Nanobody mutations against ribosomal protein bS20

A helical surface that mixes lysines and arginines with hydrophobic side chains poses a chemical problem: a partner must cover nonpolar patches while accommodating the positive charges beside them. The target here is bS20, a protein of the bacterial small ribosomal subunit. All structures and effects on binding below are computed, not measured.

Target sequence: MAHHKSAIKRIRTEQKARSRNRYYKRRVKEAIKSVLSSQNKEEALENFKRTVSLLDKLVNKRIFHRNKAANRKAKLARYINSLEQ

Starting nanobody: QVQLVESGGGVVQPGRSLRLSCAASGFTSRPDIMGWYRQAPGKQRELVARILVDDDITNYADSVKGRFTISRDNSKNTMYLQMNSLKPEDTAVYYCAAHASSPREGYRNHWGQGTQVTVSS

The predicted pose of the binder on its target:
Amino acid sequence: MAHHKSAIKRIRTEQKARSRNRYYKRRVKEAIKSVLSSQNKEEALENFKRTVSLLDKLVNKRIFHRNKAANRKAKLARYINSLEQ
Amino acid sequence: QVQLVESGGGVVQPGRSLRLSCAASGFTSRPDIMGWYRQAPGKQRELVARILVDDDITNYADSVKGRFTISRDNSKNTMYLQMNSLKPEDTAVYYCAAHASSPREGYRNHWGQGTQVTVSS
């Protein structure tokens, strides 16, 4: 009986975590998409700032690895700098 | 030396399809971002599609969404643009671009020479 209730709690905890991670993964993808869809550097920088804020928040929540977030930021920053004409 | 070579352009009737290819060579590391741009006569060069290479995140201009698809063959370092339901307004020179991921090439876009696409009845 106790082992059965513990297994049920574990399943519910895992489902909740998967739903949360799926939500934040989608938010990260949409934030990056907004940077890539920007028409000019000023717009791209605004969208980048929001993306950085989201990534930092997710690192603090331990939903996103710090090294992955740093790599994403660097890649996007290099991209934005290439938008010069 | 970094080199981007487009192919697959041509003259087609409205409603038909074309597939553009962009072969990239000479990069020391796989590019971070690749994309397709186009320039019609008398107009500014405009974005058609972009892909963030390792993250499988794509972006399309509103005028081509649902009709065009950007993709990559990682094993060949080749990027594609599948263009379906072509319209006369899609007539342009199409350029591929790749953003270098290494300081050796300079953190900047590199451009191909372009391939002509003409859609006319």
């Amino acid at each position: 009986m106790a082992h059965h209730k513990s297994a049920i709690k574990r399943i519910r905890t895992e489902q909740k975590a998967r739903s949360r991670n799926r939500y934040y993964k989608r938010r990260v993808k949409e934030a990056i998409k907004s940077v890539l869809s920007s028409q000019n550097k000023e717009e791209a920088l605004e969208n980048f700032k929001r993306t950085v804020s989201l990534l930092d928040k997710l690192v603090n929540k331990r939903i996103f690895h710090r090294n992955k977030a740093a790599n994403r930021k660097a890649k996007l920053a290099r991209y934005i700098n290439s938008l010069e004409q | 030396q970094v080199q981007l070579v487009e192919s697959g352009g041509g003259v087609v009737q409205p409603g038909r399809s074309l597939r553009l290819s962009c072969a990239a060579s000479g990069f020391t590391s796989r590019p971070d971002i690749m994309g397709w741009y186009r320039q019609a006569p008398g107009k500014q060069r405009e974005l058609v599609a972009r892909i963030l290479v390792d993250d499988d995140i794509t972006n399309y201009a509103d005028s081509v969404k649902g009709r065009f698809t950007i993709s990559r063959d990682n094993s060949k370092n080749t990027m594609y643009l599948q263009m379906n339901s072509l319209k006369p307004e899609d007539t342009a020179v199409y350029y591929c671009a790749a953003h270098a991921s290494s300081p050796r090439e300079g953190y900047r876009n590199h451009w191909g020479q372009g391939t002509q696409v003409t859609v006319s009845s």

Numbering is sequential along each chain, not by an antibody scheme, and residues are the nanobody's unless marked as the target's. Each trial is compared with the working design, the best so far, which is initially the starting nanobody.

Is the Y107K+N109Q variant predicted to gain or lose affinity? Neither, so the working design stays. In CDR3, Y107 rests against target R78, whereas lysine finds no steady partner. Position 109 only grazes target S82 either way. The ring's contact therefore seems dispensable here.

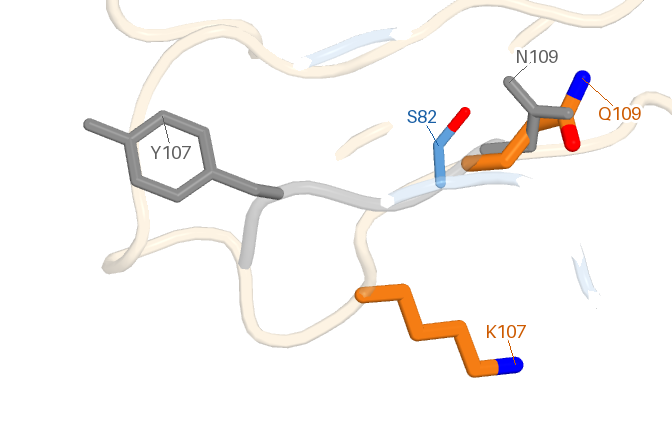
Y107K+N109Q near target S82, with the old binder overlaid on the new pose, old side chains gray, new ones orange and target residues blue. Here and below, any dashes link polar atoms that lie close in one sampled model; the text counts only contacts that most of the models share.

Is D32E+H99W expected to increase affinity? No, a decrease is expected. D32 in CDR1 lies against target K75 and forms a salt bridge with target R78. H99 in CDR3 contacts target R78 and Y79, hydrogen-bonding to the former's backbone. The variant cannot be placed reliably, and neither enlargement can be blamed alone.

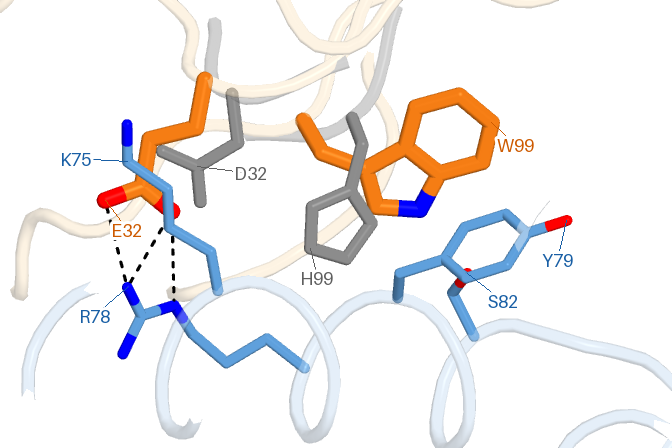
D32E+H99W with target K75, R78, Y79 and S82.

Which direction does predicted binding move with R50L? It stays about flat, and R50 remains. This CDR2 arginine hydrogen-bonds to target Y79 and the backbone of target L36, and also leans on the tyrosine. Leucine packs against both, so nonpolar contact may offset the lost bonds.

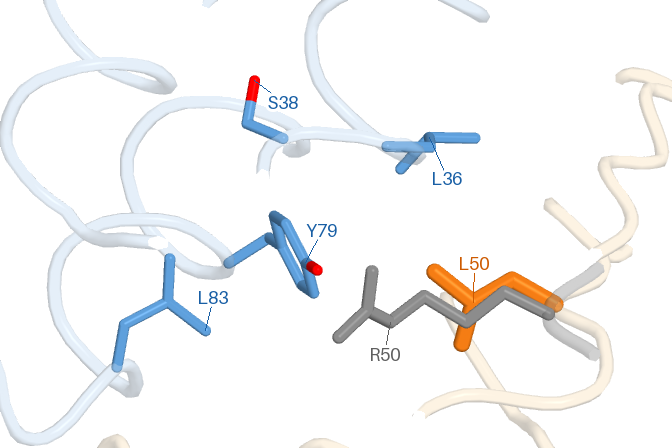
R50L with target L36, S38, Y79 and L83.

Does the R108T variant gain or lose modelled affinity? Neither, and it is set aside. R108 in CDR3 only brushes target S82, and threonine has no lasting contact. H99 also stops packing against target R78, at no apparent cost.

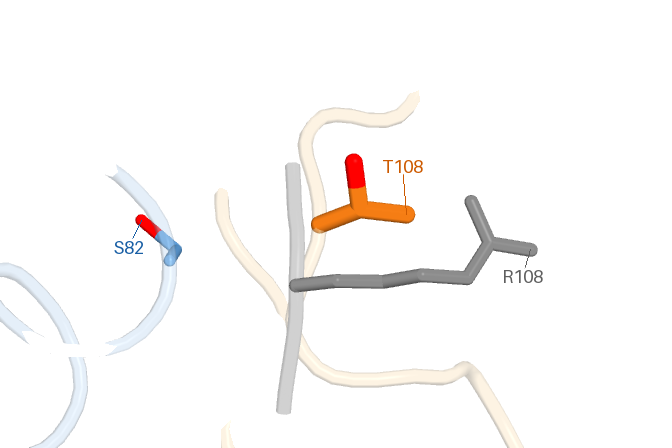
R108T near target S82.

Is D54Y expected to strengthen binding? No, it is expected to weaken it. D54 in CDR2 hardly reaches target K75, and the variant has no dependable pose to explain the loss. Possibly a negative charge suits this basic neighborhood better than a bulky ring.

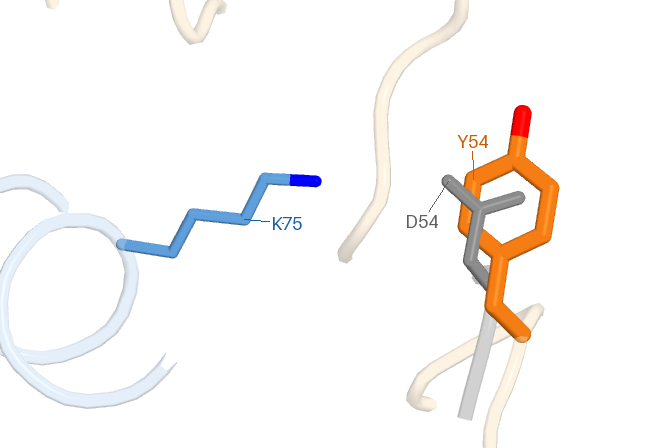
D54Y near target K75.

Which way does computed binding move with D55W? Downward. D55 in CDR2 lies against target R72 and forms salt bridges with target R72 and K75. The variant's placement is uncertain, but tryptophan cannot replace that charge pairing.

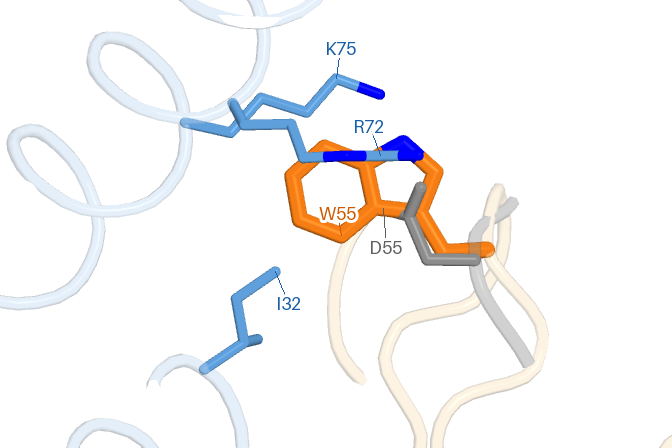
D55W with target I32, R72 and K75.

Is the L52I variant predicted to gain or lose affinity? A loss is predicted. L52 in CDR2 packs against target K75, while the isoleucine variant has no trustworthy pose. Both residues are hydrophobic and equal in size, so branching close to the backbone may be the difficulty.

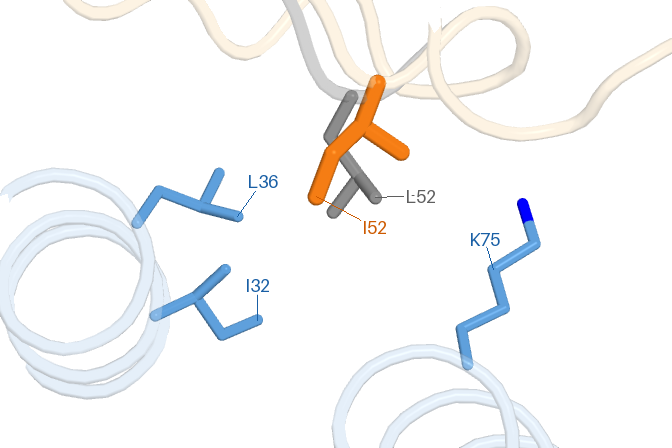
L52I with target I32, L36 and K75.

Is L52P expected to increase affinity? No, a large decrease is expected. No reliable complex emerges, but proline plausibly gives up leucine's reach toward target K75 while constraining the CDR2 backbone.

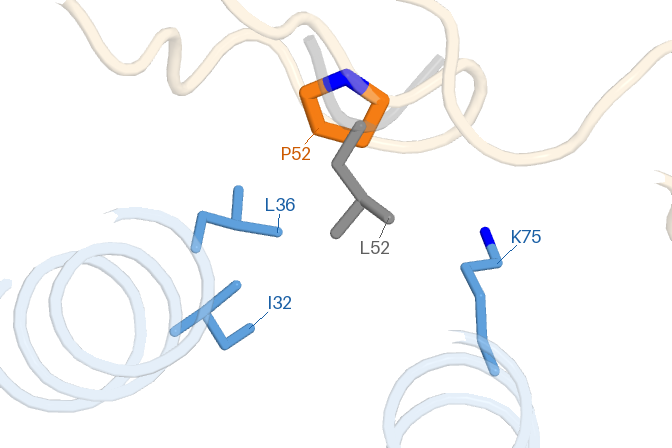
L52P overlaid on the earlier design's pose, with target I32, L36 and K75.

Which direction does predicted binding move with D55Y? Sharply downward. Like tryptophan, tyrosine removes the carboxylate that pairs with target R72 and K75. Lost charge and added bulk could both matter, though the pose is too uncertain to tell.

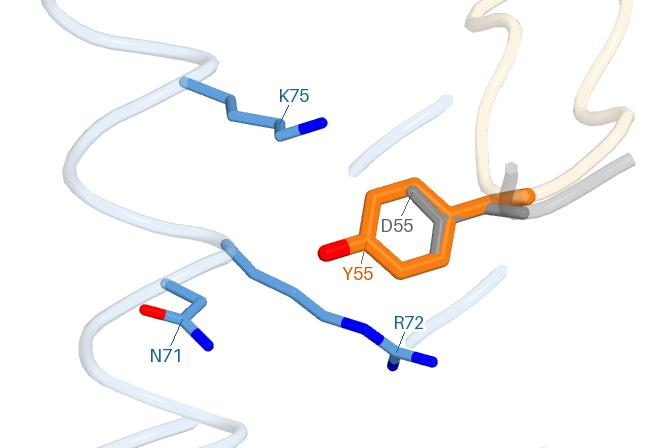
D55Y with target N71, R72 and K75.

Does the L52F+N109V variant gain or lose modelled affinity? It gains, and becomes the working design. Where leucine meets only target K75, phenylalanine reaches target I32, L36, R72, K75 and L76. Position 109 still just skims target S82. Elsewhere, I33 gains contact with target L36, and D54 pairs with target R72 and packs against target K75. D55 loses its bridge to target K75, and H99 its packing against target R78. A ring filling space between hydrophobic residues and the stems of basic ones is a plausible cause, but neither mutation is tested alone.

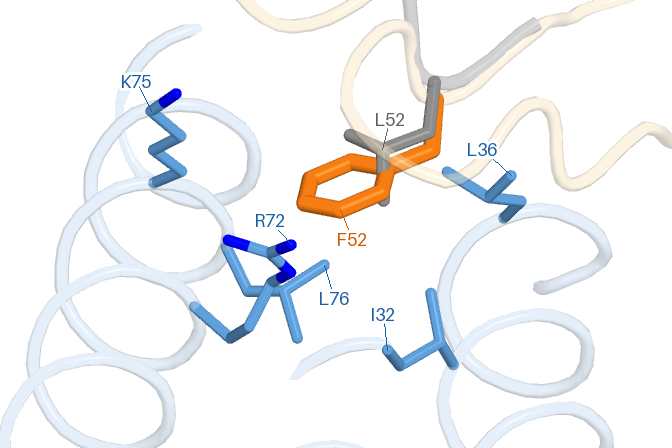
L52F with target I32, L36, R72, K75 and L76.

Is D54E expected to increase affinity? Yes, an increase is expected, and E54 is carried forward. Glutamate keeps the salt bridges to target R72 and K75, while its packing moves from the lysine to the arginine. R50 also gains packing against target L36. The extra methylene may let the same charge reach its partners more comfortably.

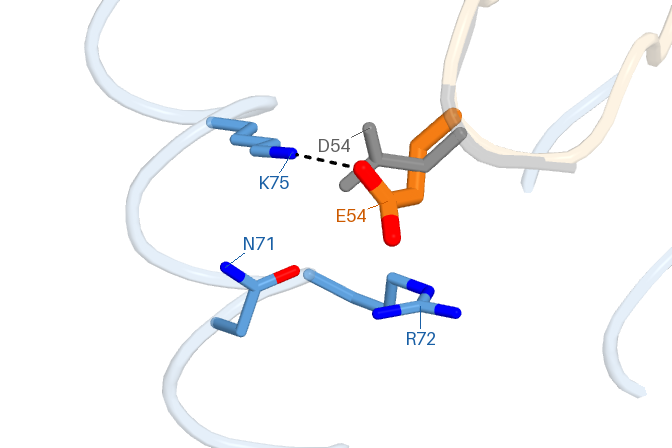
D54E with target N71, R72 and K75.

Which way does computed binding move with R50W? Steeply downward. Arginine's hydrogen bonds to target Y79 and the backbone of target L36 and S38 give way to packing against target I32, K33 and L36. The pose shifts, F52 loses target L36 and L76, and the nanobody's K65 nears the like-charged target K33. Since leucine is tolerated in the starting design, bulk may matter more than the lost bonds.

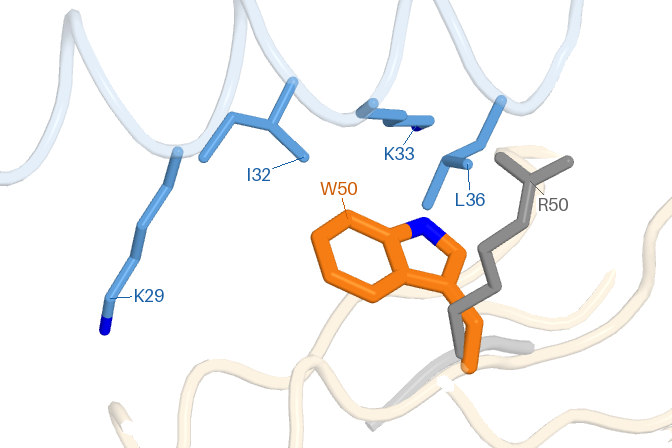
R50W with target K29, I32, K33 and L36, the old binder overlaid on the new pose.

Is the S101R variant predicted to gain or lose affinity? A gain is predicted, and R101 joins the working design. S101 in CDR3 makes a backbone hydrogen bond to target R78, which arginine scarcely touches, so the local contacts do not explain the result. The benefit may be indirect: D32 gains a salt bridge to target K75, E54 packs against that lysine, and Y107 meets target S82.

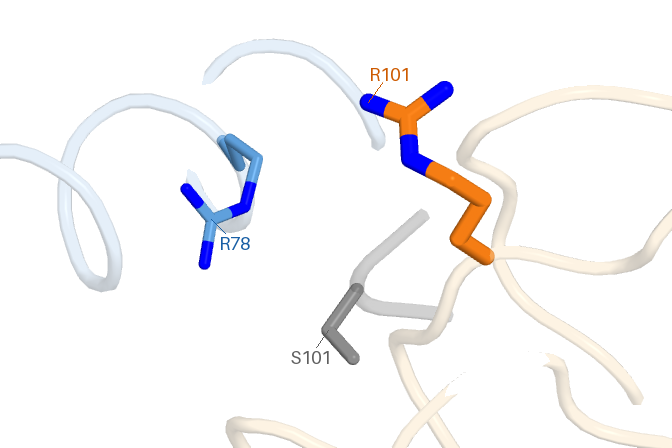
S101R near target R78.

Is I33T expected to strengthen binding? No, a large drop is expected. I33 in CDR1 spans target L36 and Y79, whereas the smaller, more polar threonine keeps only the tyrosine. R50 also loses its packing against target L36 and its bond to the backbone of target S38. This patch appears to need nonpolar cover.

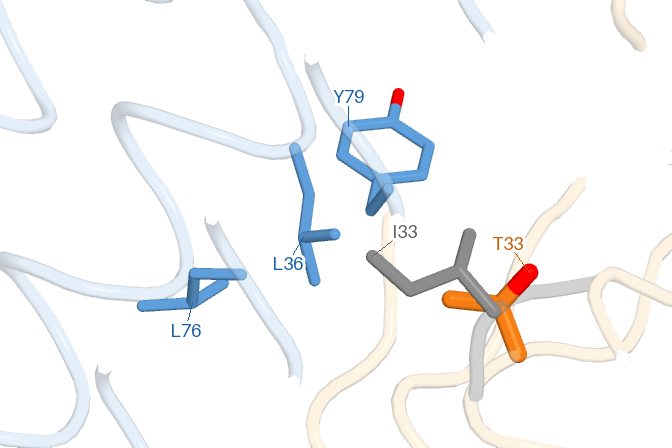
I33T with target L36, L76 and Y79.

Which direction does predicted binding move with R108I? Far downward. Locally, only a glancing contact with target S82 disappears, as it does harmlessly with R108T, so that cannot explain the fall. Elsewhere, D32 loses its bridge to target K75, R50 its bond to target S38, and F52 its contact with target L36. Isoleucine may unsettle how this working design sits.

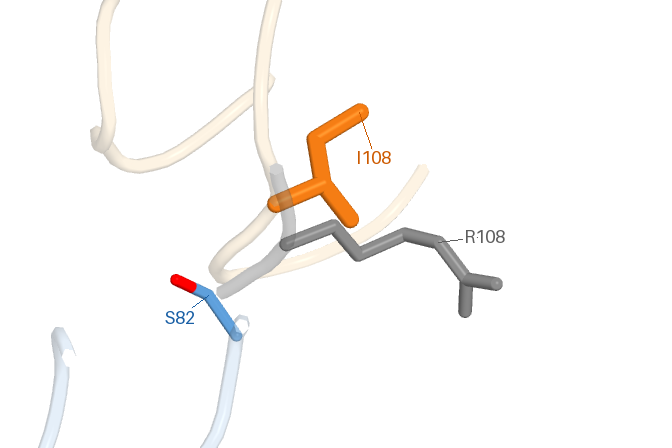
R108I near target S82.

Does the D55T+T58Y variant gain or lose modelled affinity? It loses heavily. T55 touches target R72 but cannot keep the salt bridge, and Y58, also in CDR2, only brushes target K33. D56 gains a bridge to target K29, while D32 and R50 lose contacts. Lost charge would fit the other results at position 55, although T58Y may contribute.

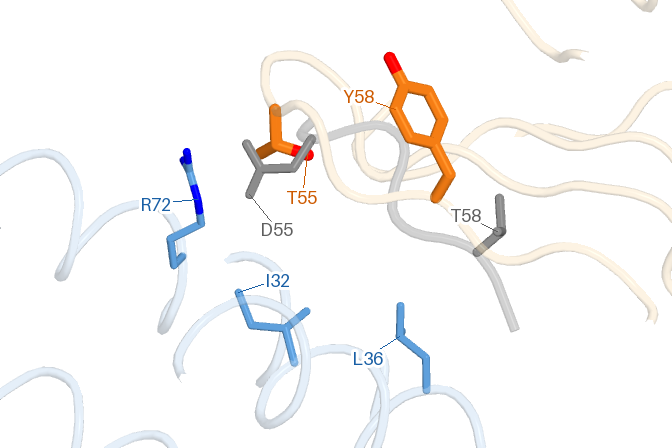
D55T+T58Y with target I32, L36 and R72.

The best design overall carries L52F+D54E+S101R+N109V. It is predicted to bind far better than the start, with a confidently modelled interface.

Its sequence: QVQLVESGGGVVQPGRSLRLSCAASGFTSRPDIMGWYRQAPGKQRELVARIFVEDDITNYADSVKGRFTISRDNSKNTMYLQMNSLKPEDTAVYYCAAHARSPREGYRVHWGQGTQVTVSS

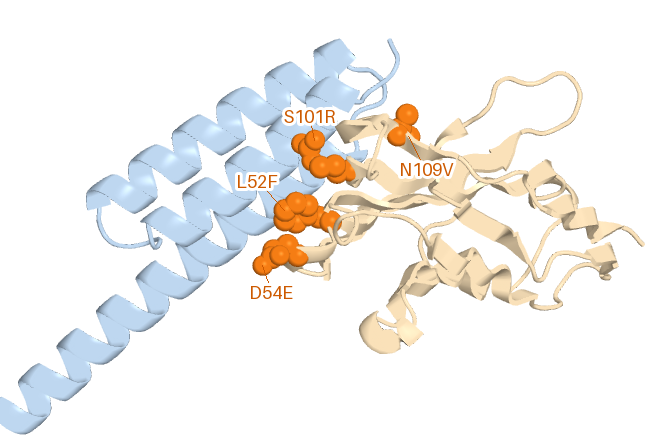
The final complex, with the target pale blue, the nanobody pale orange and side chains that differ from the start as orange spheres.

Against this target, the predictions favor a hydrophobic center bordered by acids. The center has an aromatic F52 against target I32, L36 and L76, a nonpolar I33 across target L36 and Y79, and I57 alongside target K29, I32 and K33. At the border, D32, E54 and D55 pair with the basic cluster of target R72, K75 and R78. R50 supplies hydrogen bonds, though leucine is tolerated there in the starting design, and R101 is favored despite little direct contact. The predictions argue against removing the acids at 54 and 55, and against isoleucine or proline at 52, threonine at 33, tryptophan at 50 and isoleucine at 108.